Q: The target is ACR from Marinomonas spartinae: MLRKRFYPQKRWSVPKKAILSVCIFLLINAPFSQGTEITKHCDLYFSNGVRLEAVPTAETNAQRRKGLSNRKNAGAGMLFVYPEAAPREFWMHNTLIPLTAGFLDANGVIINLAHMKPNTDTLHKSVQPAKTVLELGEGGFKKYGLKKGVRLEMTVCLQKG

The starting binder is: DLFDFLKAYYQHFKNVAKYHPEEAEEFFKDYKELKSGLDKVIREQLKKTSNPNQREYYEEAMEFLSDLEKRMEKIVEKLKQ

Predicted structure:
């Protein structure tokens, strides 16, 4: 008979009051930002010759957090831009439509794709540090031949005033 | 940021519910206490804040806390069946 002798319990080694204090600190000291409205749209030029036009581009934490949540369709998709390459985790919290995420490294190379089901809390991860993430509607990456190794070579963006 | 912390909190709750289901209800109770404290602070900030972007941030936080509560509640209820 096998028994677990040690397994993690619900261990936060930090007291509940300390957790609350940290959360309050994070809430009050959050950088005030420009809100969730997308103001930048980019044409994306890929190494396989594909061009995606006028892709909404999320650059702030607020814009990225909003993403495509509560949308009835993916439209042109969305490009998520980060200041640095890092491990990325995406989920479909309050996202009503199926999406595919393509994680791109600092050089714009597609690292991996993640097919994401609506309203799921599964974390979809980049397998290497990603600096940008492209979300398209179901089948969009396949339609355009955008697979691992394809490079986003150039972006041409229009900033709405 | 707060949303990343709460996302990690929720993922930890799911792991606890999966591997230590007997602890899930107490963990959810702890979350409800956390949410209650944060909701109180958010409401106080909303009284002081006129900036639309900052108000949207606080409202988004309160909605996120509520959505996580609903998801945790469904998991706890399923474990009782």
């Amino acid at each position: 008979m096998l028994r677990k002798r040690f397994y993690p319990q619900k261990r936060w080694s930090v007291p509940k009051k300390a957790i609350l204090s940290v959360c309050i600190f994070l809430l009050i000291n959050a950088p005030f930002s420009q809100g969730t409205e997308i103001t930048k749209h980019c044409d994306l030029y890929f190494s396989n010759g594909v061009r995606l036009e006028a892709v909404p581009t999320a650059e702030t934490n607020a814009q990225r957090r909003k993403g495509l949540s509560n949308r009835k369709n993916a439209g042109a998709g969305m490009l998520f831009v980060y200041p640095e390459a890092a491990p990325r985790e995406f989920w479909m919290h309050n996202t009503l439509i199926p999406l595919t995420a393509g994680f791109l490294d600092a050089n714009g190379v597609i690292i991996n794709l993640a097919h994401m089901k609506p309203n799921t809390d599964t974390l979809h991860k980049s397998v290497q540090p990603a600096k940008t993430v492209l979300e398209l509607g179901e089948g969009g990456f396949k339609k355009y031949g955008l697979k691992k190794g394809v490079r986003l070579e150039m972006t041409v963006c229009l900033q709405k005033g | 940021d707060l949303f990343d912390f709460l996302k990690a909190y929720y993922q930890h709750f799911k792991n606890v519910a999966k591997y230590h289901p007997e602890e899930a209800e107490e963990f959810f109770k702890d979350y409800k206490e956390l949410k209650s404290g944060l909701d109180k602070v958010i409401r106080e900030q909303l009284k002081k804040t006129s900036n639309p972007n900052q108000r949207e941030y606080y409202e988004e936080a309160m909605e996120f806390l509520s959505d996580l509560e609903k998801r945790m509640e469904k998991i706890v209820e399923k474990l009782k069946q």

A: All structures and binding outcomes here are computer predictions, not measurements.

Q: Say we engineer D1M+L38F+E56I into the binder. Gain, loss or no real change?

A: A large predicted loss. In the starting design, our template, D1 forms a salt bridge with target R65, L38 packs against target L20, C23 and I24, and E56 hydrogen-bonds to target T36. The variant has no reliable pose, so lost polar partners and crowding by phenylalanine are only possible causes.

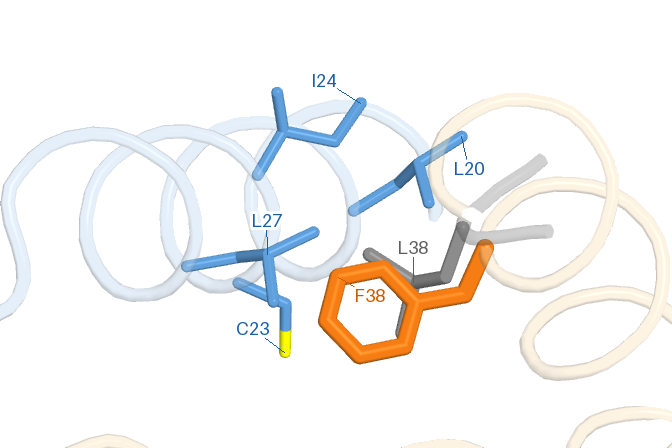
L38F beside target L20, C23, I24 and L27, with old side chains gray, new ones orange and target residues blue. Each close-up shows one of several predicted models, with close polar atoms joined by dashes; some don't hold up in repeat predictions, and the text doesn't count them.

Q: What is E23L+V41F likely to do to binding?

A: Likely nothing, by prediction, so the template stays. On helix 2, leucine 23 rests against target K10, which glutamate only grazed. Phenylalanine 41 meets the same target residues as valine, I24, L27 and I28, so extra bulk finds no new partner.

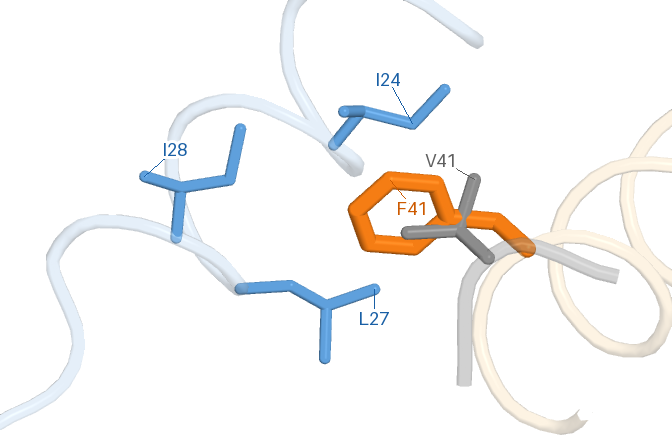
V41F with target I24, L27 and I28.

Q: Does L2Y+F5Y+H12N bind more tightly or more loosely than the template?

A: More tightly, by prediction, and it becomes the template. On helix 1, position 2 trades target C23 for L26 while keeping L27. Position 5 keeps target W12 and C23 and exchanges I19 for V22 and L26. Position 12 moves from target W12 to R11. The tyrosines may cover the hydrophobic target helix better, though no substitution is isolated.

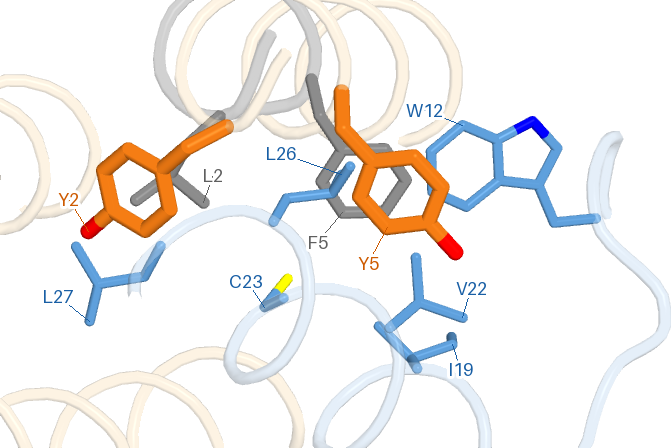
F5Y and L2Y with target W12, I19, V22, C23, L26 and L27.

Q: Suppose we introduce F3Y+L34N. Gain or loss?

A: A large computed loss. Tyrosine 3 stays against target R65 and adds a hydrogen bond to target W91, but the pose shifts and binder Y5 leaves target W12. Asparagine 34 inherits leucine's neighbors, target I19 and L20, which probably suit a polar amide poorly.

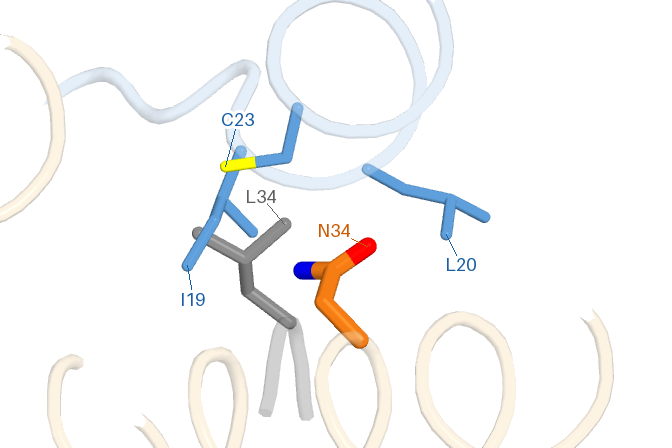
L34N with target I19, L20 and C23.

Q: What should Y10K+F64N do?

A: It is predicted to diminish binding greatly, with no dependable pose. Binder Y10 and F64 both lie against target W91, and Y10 also hydrogen-bonds to target D121. Removing both rings plausibly strips that tryptophan of its packing partners.

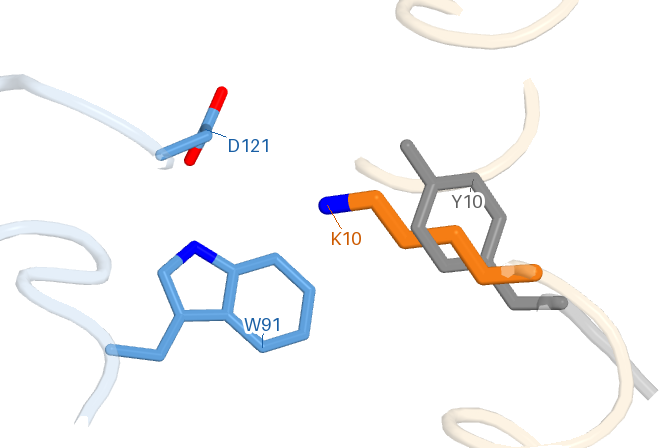
Y10K with target W91 and D121.

Q: Is Y5F+N12F+N53L tighter or looser?

A: Looser, in the prediction. Position 5 slips from target W12 to I19, while position 12 moves from target R11 to W12. Leucine 53 keeps asparagine's contacts with target Q34 and G35. Binder A8 and Y9 also lose target W12, suggesting that helix 1 sits less well there.

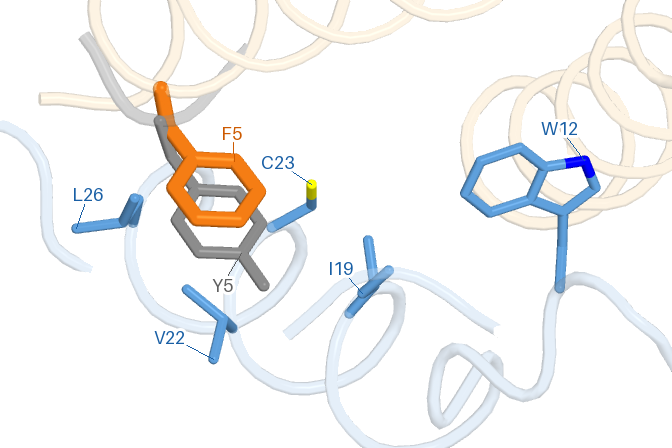
Y5F with target W12, I19, V22, C23 and L26.

Q: Say we build D30W+G37M+D67L. Any change?

A: No real change is predicted, and the template stays. Position 30 gives up a salt bridge with target K16 to pack against target W12, which binder Y5 loses. Methionine 37 settles against target L20, which glycine hardly reached. Leucine 67 still touches target H93, without aspartate's hydrogen bond. New packing may simply offset the losses.

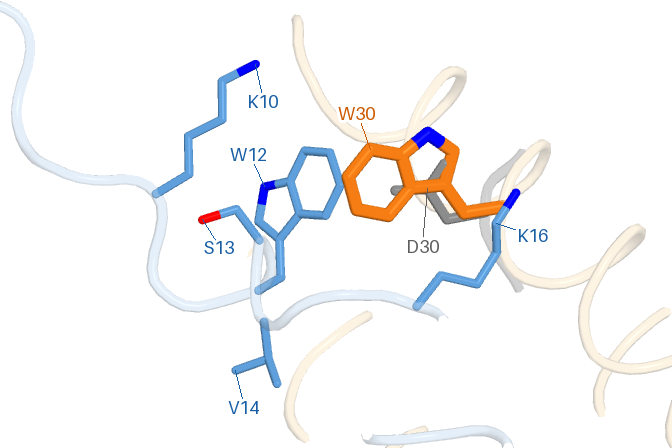
D30W with target K10, W12, S13, V14 and K16.

Q: What is the likely effect of K7V+F64Y?

A: The predicted binding is much weaker, and no pose can be trusted. Binder K7 and F64 both flank target W91. Valine lacks lysine's reach, and tyrosine adds a hydroxyl that may not fit. Both polar replacements of F64 accompany large losses, but neither comes alone.

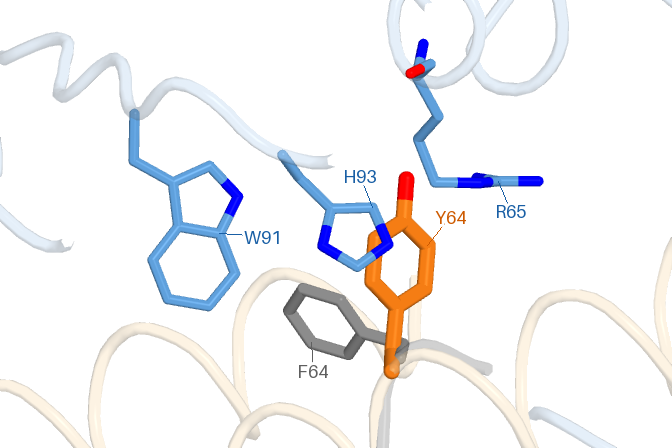
F64Y with target R65, W91 and H93.

Q: Does F27H+Y57F tighten or loosen binding?

A: It is expected to loosen it. On helix 3, phenylalanine 57 still packs against target L27 and A30, but lacks the hydroxyl that bonds to the target's L27 backbone, a plausible cost. Binder position 27 makes no lasting target contact either way, so contacts leave its role unexplained.

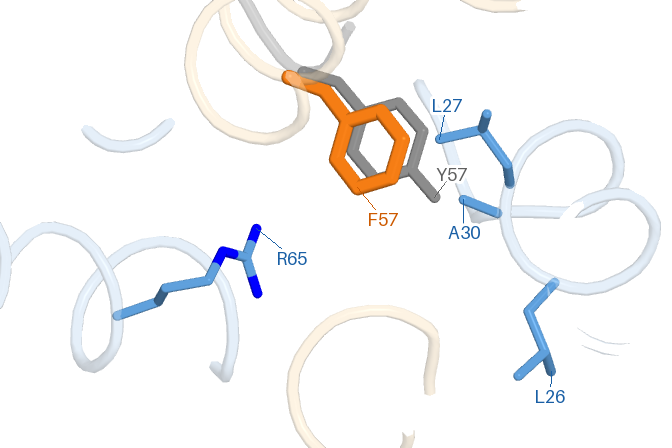
Y57F with target L26, L27, A30 and R65.

Q: Suppose we make D30S+K74E. Gain or loss?

A: A predicted loss. Serine 30 hardly reaches target K16, aspartate's salt-bridge partner, and position 74 has no stable target contact before or after. D30W also drops that bridge in a variant that holds level, so the loss may matter when new packing does not compensate.

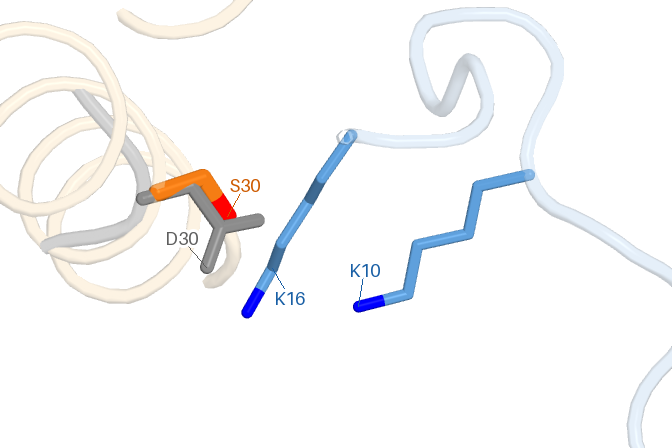
D30S with target K10 and K16.

Q: What is E60A+D67W likely to do?

A: It is expected to enhance binding, so this becomes the template. Alanine 60 gives up the salt bridge with target R65. Position 67, where aspartate met only target H93, now spans target W91, H93, T120 and D121, and binder E63 gains hydrogen bonds to target H93 and N94. The broad indole ring seems well suited to these loops.

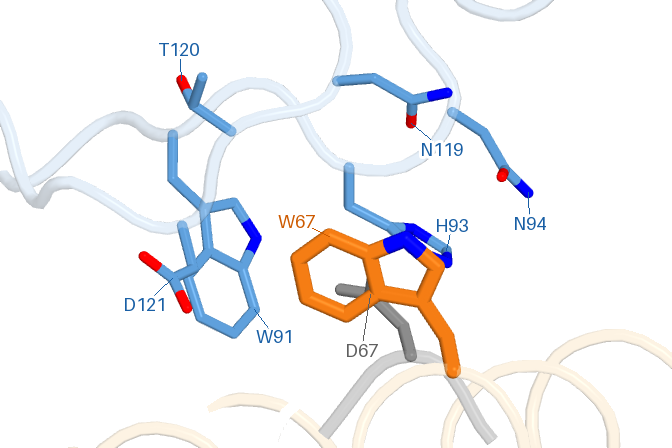
D67W with target W91, H93, N94, N119, T120 and D121.

Q: Is N12Q+I42R+Y58R tighter or looser than that template?

A: Far looser, as modelled. Binder N12 now hydrogen-bonds to the target backbone at P8, K10 and W12; the longer glutamine bonds to target S13 instead. I42 and Y58 both pack against target L27. Arginine 42 only brushes it, while arginine 58 bonds to the target's L27 and I28 backbone and touches A30. Both the disrupted loop bonds and the charges beside a hydrophobic surface could hurt.

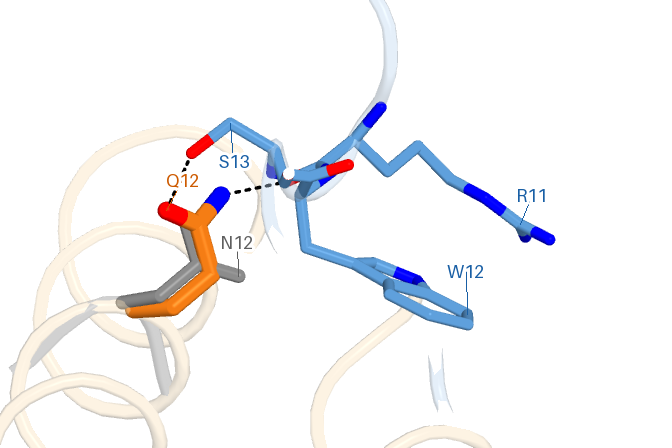
N12Q with target R11, W12 and S13, the old binder laid onto the new pose.

Q: Say we put in K7M+W67D. Gain or loss?

A: A computed loss. Methionine 7 keeps target W91 and adds L123, but cannot form lysine's hydrogen bond to the target's E89 backbone. Aspartate 67 retains only target H93 of tryptophan's partners. This supports a role for W67, although K7M may share the blame.

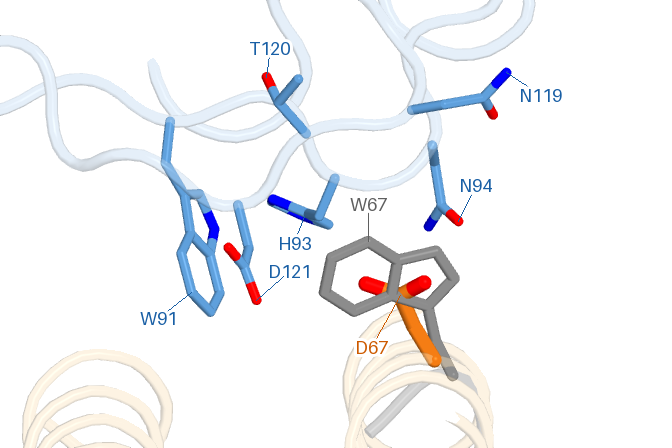
W67D with target W91, H93, N94, N119, T120 and D121.

Q: What should we expect from E26D+N53Q?

A: Much weaker predicted binding. Position 26 only grazes target R11 either way. Glutamine 53 loses asparagine's packing against target Q34 and G35, and binder Y10 detaches from target W91 and D121. The contacts do not explain why such mild substitutions reach so far.

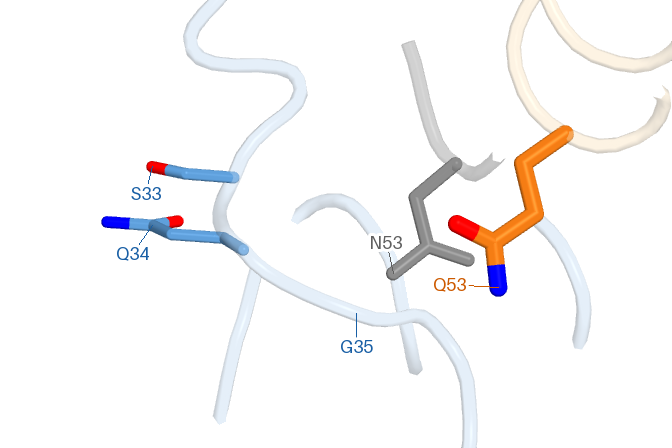
N53Q with target S33, Q34 and G35.

Q: Does Q11V+A60E bind more tightly or more loosely?

A: More tightly, by prediction, and it is carried forward. On helix 1, position 11 leaves target L123 to pack against target Y7, whose ring suits a nonpolar valine. Glutamate 60 restores the salt bridge with target R65. Either could drive the gain.

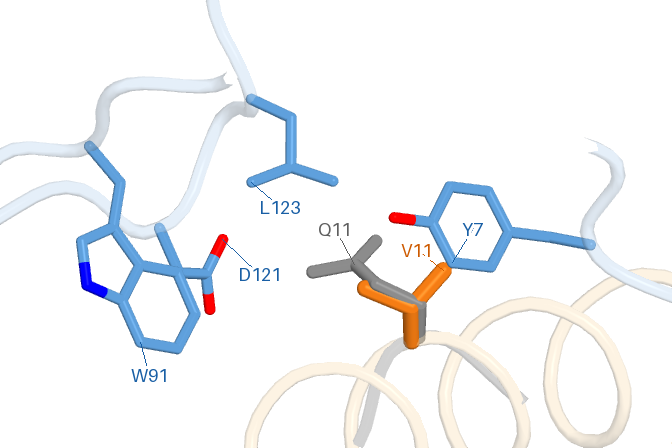
Q11V with target Y7, W91, D121 and L123.

Q: Which design is best overall?

A: That last variant, predicted to bind far better than the start. It carries L2Y+F5Y+Q11V+H12N+D67W: DYFDYLKAYYVNFKNVAKYHPEEAEEFFKDYKELKSGLDKVIREQLKKTSNPNQREYYEEAMEFLSWLEKRMEKIVEKLKQ

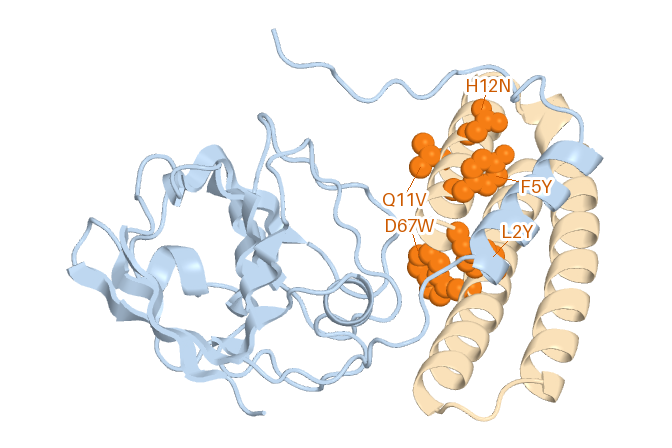
The final complex, target pale blue and binder pale orange, with side chains that differ from the start as orange spheres.

Q: What does this target want from a binder?

A: The predictions favor hydrophobic cover for the target helix from I19 to L27, supplied by binder Y2, Y5, L34, L38, I42, Y57 and Y58. Around target W91 and H93, they favor aromatic rings at binder 10, 64 and 67, with K7 alongside. The target's early loop suits valine at binder 11 and a short, backbone-bonding asparagine at 12, while binder N53 meets the loop at target Q34. Acids at binder 30 and 60 complement target K16 and R65.

They argue against polar or charged replacements at binder 34, 42, 58 and 64, removing the ring at 10 or 67, dropping the hydroxyl at 5 or 57, and lengthening either asparagine. Because the substitutions come in groups, each of these preferences is an inference.